# Fitting a helical minibinder to a STAS/SEC14 domain

The surface this binder covers, on a bacterial STAS/SEC14 domain-containing protein, is built mostly from helices and their neighboring loops. Phenylalanines, leucines, isoleucines and a tryptophan make much of it oily, with polar and charged side chains scattered around them.

The target sequence: MMQVHLNEKEYIAILKPNGRLSESDFNSARDIIDPFIENHEKLNGIIIYVETFPGWDSFGALISHLKFINAHHKKVSKVAIVTNSIIGEFAQDLGKHFIAAEIKHFEFTDLEKAKKWITSSKK

The starting binder, 90 residues long: NSPELRSVKRQLLRYYFRFWRLLRQARAARAGSSSSSNEARIAALRAAMRSILSHIKDLLRQYFELIDDGDDDEDDEEEEAEIAAEFEAQ

Structure prediction before any mutation:
Amino acid sequence: MMQVHLNEKEYIAILKPNGRLSESDFNSARDIIDPFIENHEKLNGIIIYVETFPGWDSFGALISHLKFINAHHKKVSKVAIVTNSIIGEFAQDLGKHFIAAEIKHFEFTDLEKAKKWITSSKK
Amino acid sequence: NSPELRSVKRQLLRYYFRFWRLLRQARAARAGSSSSSNEARIAALRAAMRSILSHIKDLLRQYFELIDDGDDDEDDEEEEAEIAAEFEAQ
């Protein structure tokens, strides 16, 4: 289960997992995010906001997550991983290798720092 | 799925189960009592996870190349269940 919140003033999409991630979670995120990108021609960043990463409910959900990344990693400038989960540093390290966007890990209490980081660069 | 894509996905799934098991152990250790032996255990788990991550990086590179070359990526629930059962038997 994942909530998707769009900040239309700062052009930030906030993804809030609150249960194990499913294939439909990524389909729903795409259906919200893609029209926003098309209408505004930009998205400053994506924030993954979760205290503890819940995991995927199936291998198909994991594959859907990889497909979502593949379709979107060139469409955003920055990705913030805001979590107390140990996986955050591994996701940052992995993402630097495979995605075009800048990626940075923040502690779960640092959501506002993550928002400032996303909007602080040249645009 | 091409034979190459199927092979890469099977390997990714196996490393995913290994990584997830270690992650759960590290989370449990962080929630337990704070001691020097427990901190050493967490550090060892993180090192093991980094080793697995290097394999995942290589497989993800292969996966994205195959998808970019036009291979169809379709779900295989039976294969997924076989690999999940393999790890539960361990």

The binder's first helix runs past target F59, W56 and F53 toward target S85 and I86. Its second helix covers target E89, F90, L94, F98 and L66. A loop then passes target K67, and a third helix returns to target F59.

Every structure and binding change described here is a computational prediction rather than an experimental observation. A script chooses the mutations, all in the binder, and each mutant is built from and compared with the running best, initially the starting design. Residues belong to the binder unless marked as the target's.

## The first helix and its neighbors

The first mutant combines L13W, R30N and R50M, and its predicted binding is weaker. In the starting design, L13 rests against target F59, R30 hydrogen-bonds to the backbone of target N84, and R50 forms a salt bridge with target E89 while lying against target F90. The model cannot place the mutant reliably, so its contacts are unknown. Methionine cannot keep the salt bridge, asparagine has less reach than arginine, and tryptophan needs more room than leucine. Any of these could contribute.

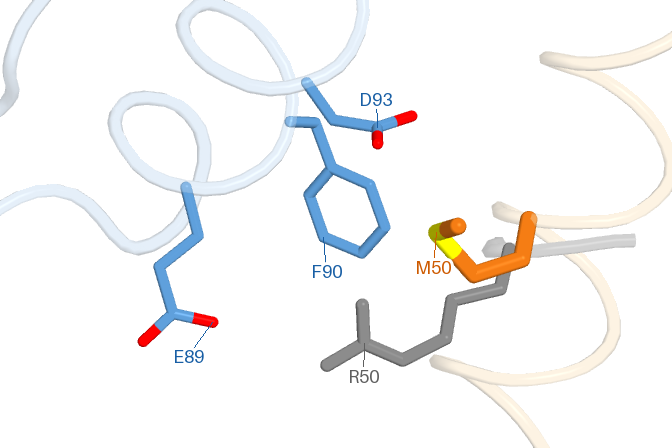
R50M beside target E89, F90 and D93, with the old side chain in gray, the new one in orange and target residues in blue. Only one of the repeated predictions is pictured each time, with dashes for its possible hydrogen bonds; the description keeps to bonds found in a majority of the models.

With L13Y and F19K, the modelled interface deteriorates sharply. The original F19 nestles against target I87 and F90, and L13 against target F59. No dependable binding arrangement emerges for the mutant. A plausible cause is the cost of burying lysine's charge among oily side chains, though the larger residue at position 13 may also interfere.

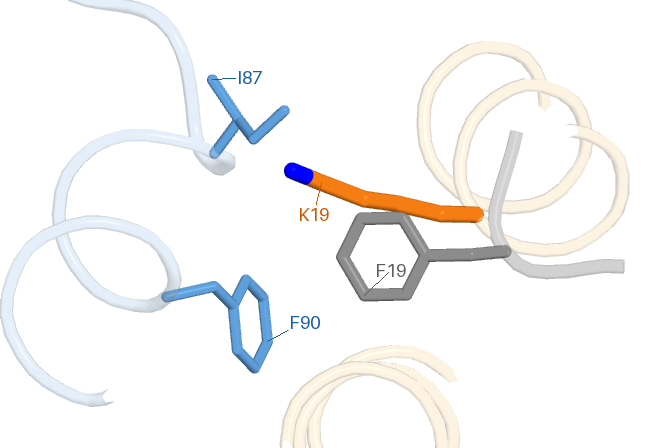
F19K near target I87 and F90, with the mutant superimposed on the earlier design's pose.

Y16R, F19M and R27M together make the design less likely to bind, by the model. Beforehand, Y16 touches target W56 and L62, and R27 hydrogen-bonds to target S85 and the backbone of target F53. The mutant's placement is uncertain, but it brings a charge to a hydrophobic patch, removes the aromatic ring at 19 and gives up the hydrogen-bonding group at 27. The starting design remains the running best.

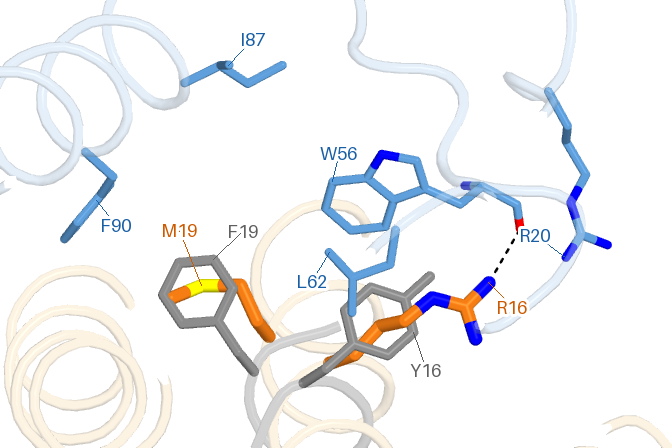
Y16R and F19M with target R20, W56, L62, I87 and F90.

## Along the second helix

The pair R46K and Y63F is predicted to stabilize the complex, and both mutations are carried forward. K46 keeps the arginine's salt bridge to target E89 and its contact with target I86, and also reaches target F90. Where Y63 only grazes target I63 and K67, F63 settles against target I63 and L66. Nearby, F64 gains contact with target F98, and D68 a hydrogen bond to target N70. Dropping the hydroxyl may let the ring sit better among nonpolar neighbors, although neither mutation is tested alone.

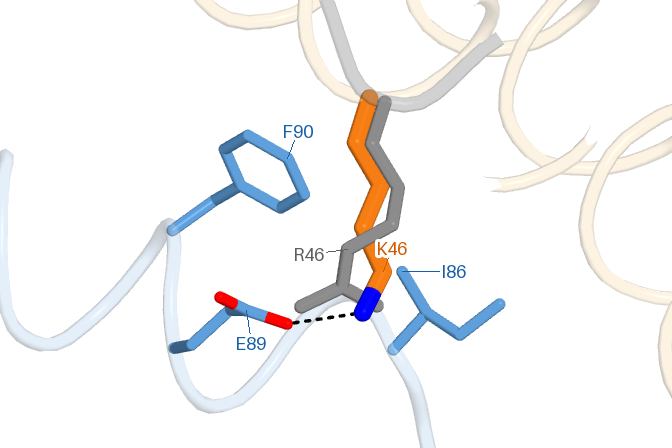
R46K alongside target I86, E89 and F90.

Next come F63V and D68F, and predicted binding is much weaker. The mutations remove both the ring lying against target I63 and L66 and the carboxylate bonded to target N70. The model finds no convincing fit afterward. Valine may be too short to stand in for the ring, and phenylalanine's side chain cannot replace the hydrogen bond.

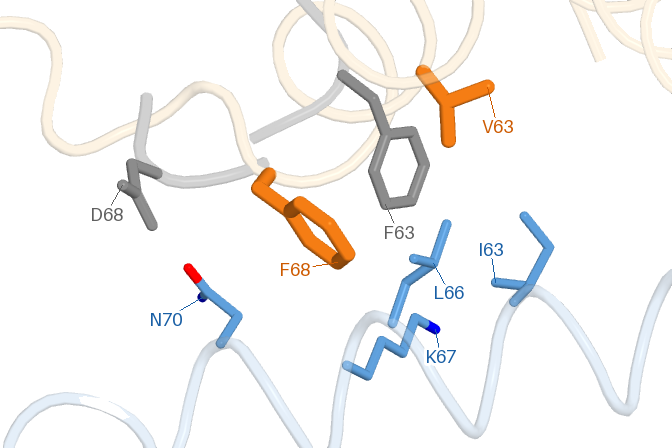
F63V and D68F with target I63, L66, K67 and N70.

A mutant carrying M49G, R50L and L60K is far less likely to bind, by the model. In the running best, M49 and R50 both lean on target F90, while L60 sits among target L66, L94 and F98. There is no trustworthy complex to inspect, but the chemistry suggests several costs. Glycine removes a side chain and tends to loosen helices, leucine cannot pair with target E89, and lysine puts a charge into a hydrophobic cluster.

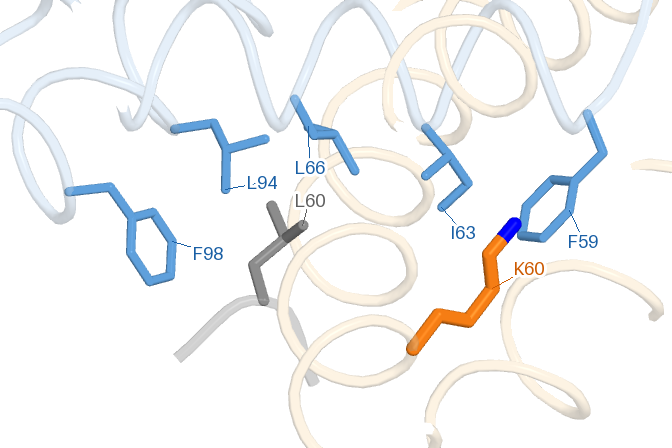
L60K overlaid on the earlier design's pose, among target F59, I63, L66, L94 and F98.

## Around target S85, I86 and E89

Y16V, R27E and L53S give stronger predicted binding, and this mutant becomes the running best. V16 still reaches target W56 and L62. E27 gives up the arginine's hydrogen bond to the backbone of target F53 but keeps one to target S85, adds one to the backbone of target I86, and lies against both residues. A carboxylate can accept a hydrogen bond from a backbone NH, which may explain why it suits this spot.

There are losses too: S53 scarcely reaches target F90 and L94, which leucine covered, and R50 loses its salt bridge to target E89. The new bonding at 27 may outweigh these, but the three mutations cannot be separated.

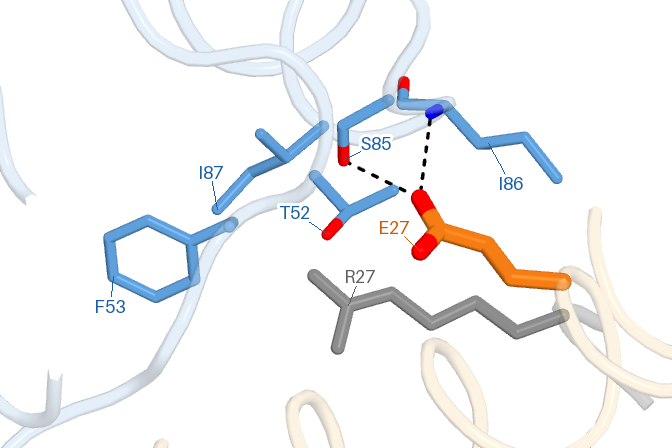
R27E beside target T52, F53, S85, I86 and I87.

Introducing R50Y, D68Q and D73E leaves predicted binding about the same, so the running best stands. Y50 keeps contact with target F90 and adds a hydrogen bond to target E89. Meanwhile, Q68 loses the hydrogen bond to target N70, and E73 loses the salt bridge and other contacts with target K67. The gains and losses may cancel, or each may matter little.

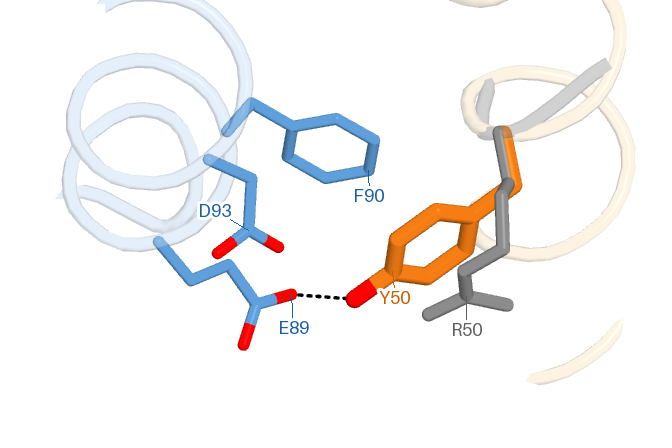
R50Y with target E89, F90 and D93.

The combination of A26I, E27R and A84L is predicted to destabilize the complex severely. Before the change, A26 just brushes target I86, A84 has no lasting target contact, and E27 bonds to target S85 and I86. The mutant cannot be positioned with confidence. Losing the glutamate is one suspect, but earlier designs accommodate arginine here, so the extra bulk at 26 or 84 may matter as well.

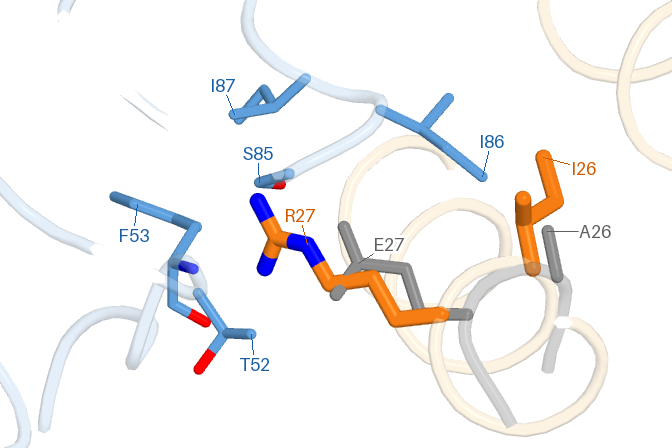
E27R and A26I, superimposed on the earlier design's pose, near target T52, F53, S85, I86 and I87.

## The hydrophobic surface from target F53 to F98

With L23Y and L60Q, predicted binding becomes much weaker. Y23 retains the leucine's contacts with target I86 and I87, touches target F53, and hydrogen-bonds to that residue's backbone and to target S85. Q60, however, keeps only target F98, losing target L66 and L94. Along the first helix, K9, V16 and E27 each lose a contact too. Polar glutamine probably suits the oily cluster poorly, and tyrosine may displace its neighbors. Extra hydrogen bonds do not guarantee a better interface.

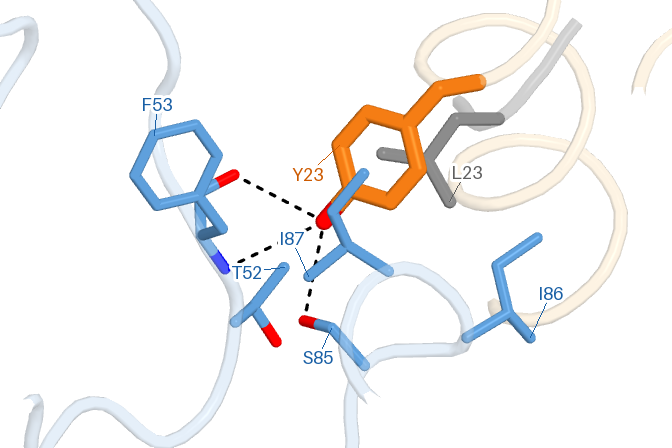
L23Y among target T52, F53, S85, I86 and I87.

After L12F, L13E and F63K, the modelled interface deteriorates greatly. F12 makes fuller contact with target L66 than leucine does. E13 still touches target F59, but now sets a charge beside that ring, and K63 loses the phenylalanine's hold on target I63 and L66. New salt bridges elsewhere do not compensate. Both mutants that remove the ring at 63 fare badly, which suggests that it matters, though each carries other mutations.

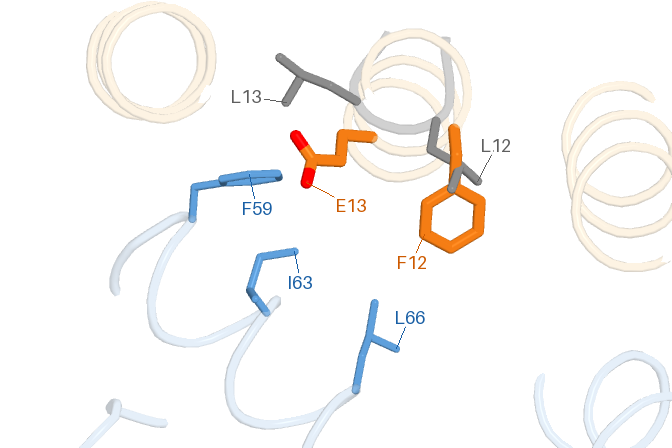
L13E and L12F near target F59, I63 and L66, with the old binder superimposed on the new pose.

R30L, L60I and D68E make no appreciable difference to predicted binding and are not kept. L30 loses the hydrogen bond to the backbone of target N84, while E68 preserves the one to target N70. I60 lets go of target L94 but still meets target L66 and F98. Set beside the lysine and glutamine mutants, this suggests that hydrophobic character matters more at position 60 than exact shape.

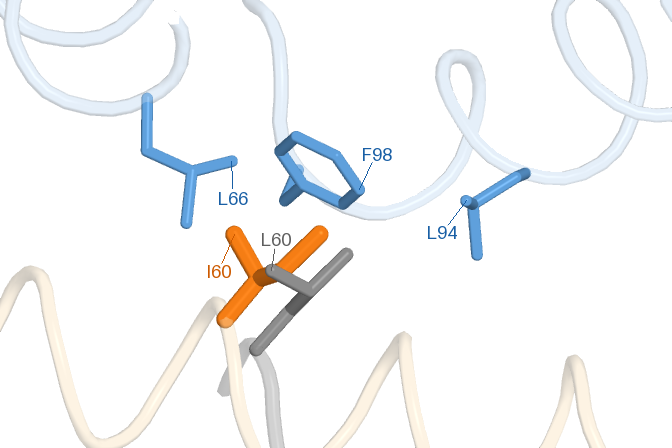
L60I with target L66, L94 and F98.

When L13A and W20M are introduced, the modelled interface improves, giving a new running best. A13 still touches target F59. Where W20 lies along target F53, P54 and G55, M20 meets target F53 and W56. On the third helix, I83 and F87 also gain contact with target F59. Flexible methionine may fit the two aromatic residues better, and the smaller alanine may make room for the third helix to approach. Either could account for the gain.

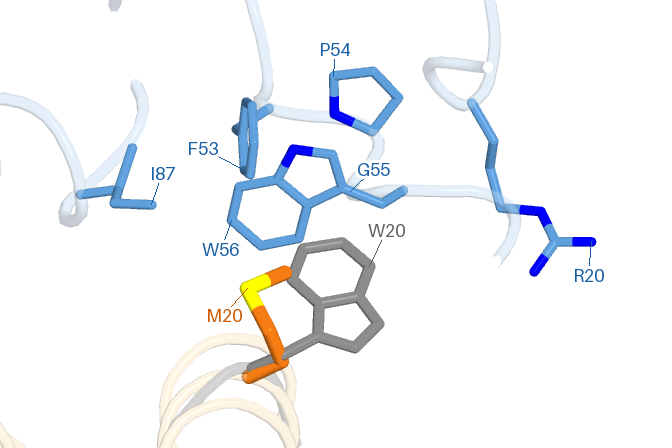
W20M beside target R20, F53, P54, G55, W56 and I87.

The mutant with K46N, K57W and I67Q is much less likely to bind, according to the model. N46 loses the salt bridge to target E89 and only skims target I86 and F90. W57 touches target H97 and F98 but misses target L94, which lysine reaches. At 67, contact shifts from target N70 to target K67. The salt bridge alone is an unlikely explanation, since it also disappears in the mutant containing L60I at no overall cost. Poorer packing around target I86 and L94 may contribute.

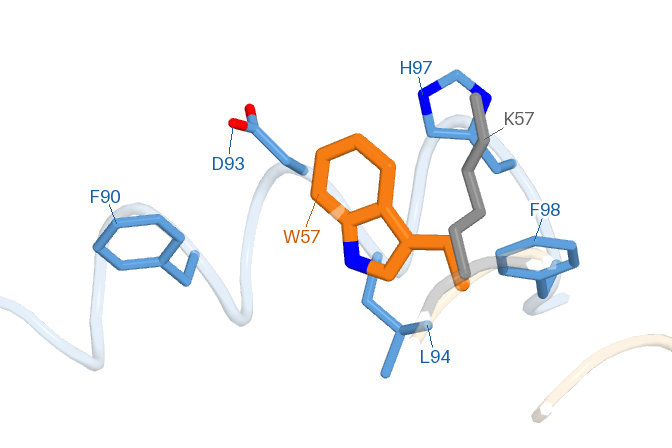
K57W among target F90, D93, L94, H97 and F98.

## The rim and the third helix

A44S and R61A leave the modelled interface about as good as before, and neither is retained. Position 44 makes no steady contact with the target as either residue. A61 still touches target F98, suggesting that the long, charged end of the arginine adds little.

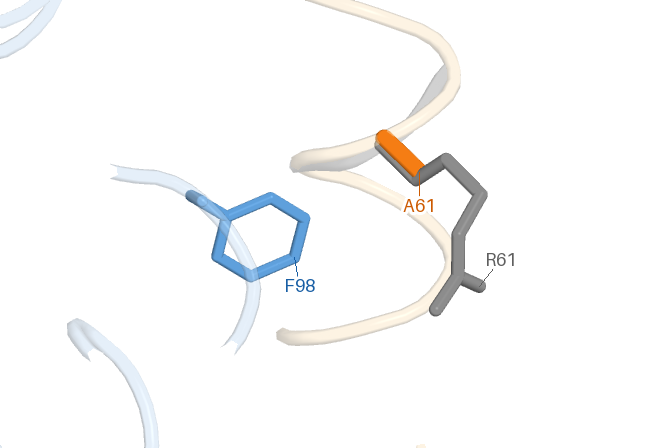
R61A next to target F98.

With I67K and E74K, predicted binding is essentially unchanged, and the running best stays. I67 touches target N70 and E74 grazes target K67, whereas neither lysine finds a lasting partner. D68 also loses its hydrogen bond to target N70. These contacts appear dispensable, perhaps because side chains here can turn toward water.

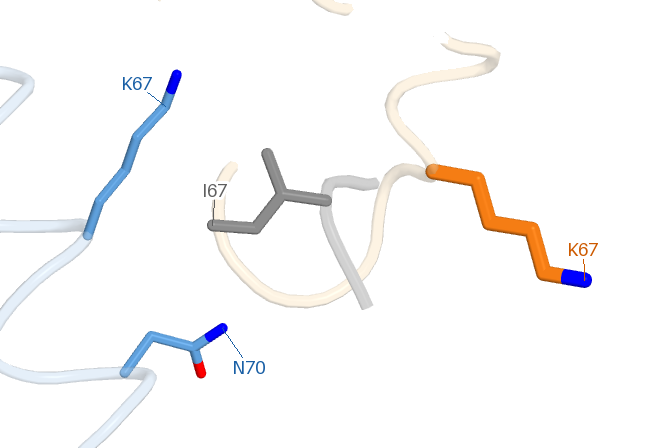
I67K on the binder, near target K67 and N70.

R61M and I83L yield a design about equally likely to bind, by the model, and are set aside. M61 takes over the contact with target F98, and L83 the one with target F59. Keeping the same partners is consistent with the neutral result.

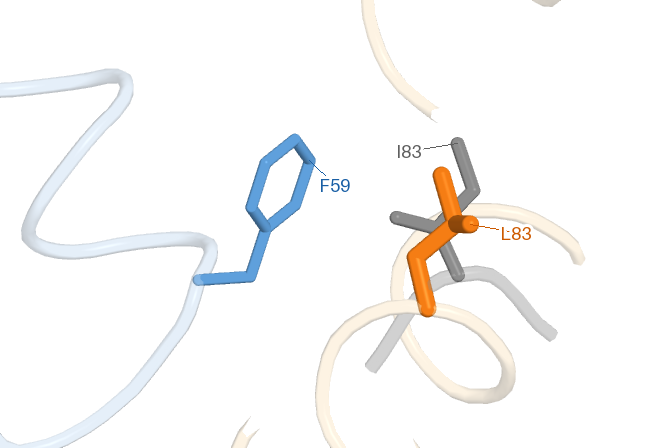
I83L beside target F59.

Together, S33P, R50Y and E79I are predicted to stabilize the complex, and all three are kept. Loop position 33 has no steady target contact before or after. Y50 stays against target F90 and adds a hydrogen bond to target E89. Unlike the glutamate it replaces, I79 rests on target F59, although I83 and F87 lose their contacts there. D71 also gains a salt bridge to target K67. R50Y appears earlier in a neutral mutant, so the gain could come from the new hydrophobic contact at 79, from proline stiffening the loop, or from tyrosine in a different context.

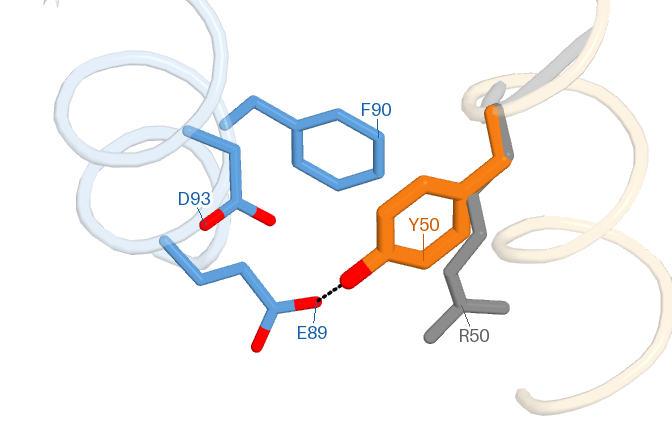
R50Y alongside target E89, F90 and D93.

## The interface as a whole

This mutant is the best design overall, with much stronger predicted binding than the start. It carries L13A, Y16V, W20M, R27E, S33P, R46K, R50Y, L53S, Y63F and E79I.

Its sequence: NSPELRSVKRQLARYVFRFMRLLRQAEAARAGPSSSSNEARIAALKAAMYSISSHIKDLLRQFFELIDDGDDDEDDEEIEAEIAAEFEAQ

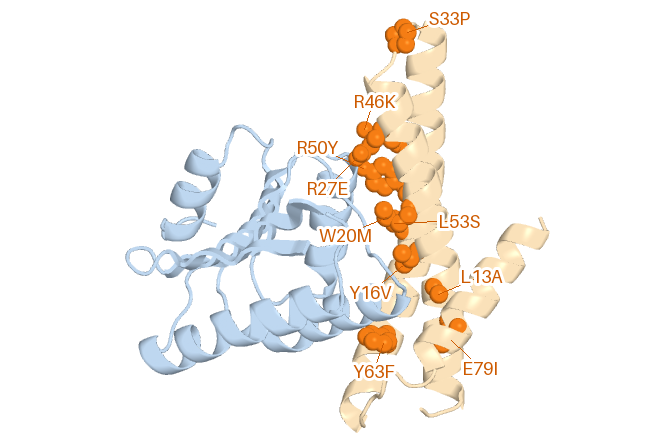
The final complex, with the target in pale blue, the binder in pale orange and side chains that differ from the start as orange spheres.

Because every mutant changes several residues, preferences at single positions remain inferences. Above all, the predictions favor a hydrophobic center: F19 and L23 against target I86, I87 and F90, leucine or isoleucine at 60 against target L66 and F98, and phenylalanine at 63 against target I63 and L66. Near target F53, W56 and F59, they favor nonpolar side chains of modest size, as in A13, V16, M20 and I79.

Around that center, the favored polar groups have specific partners. E27 bonds to target S85 and the backbone of target I86, while K46 and Y50 engage target E89 and also cover nearby oily surface. K57 lies along target L94, H97 and F98. Positions 44, 61 and 74 appear more forgiving.

The predictions argue against charged or strongly polar side chains at 19, 60 and 63, and against losing the ring at 63. They give no support to extra bulk at 13, or to buying new hydrogen bonds and salt bridges at the expense of hydrophobic contact.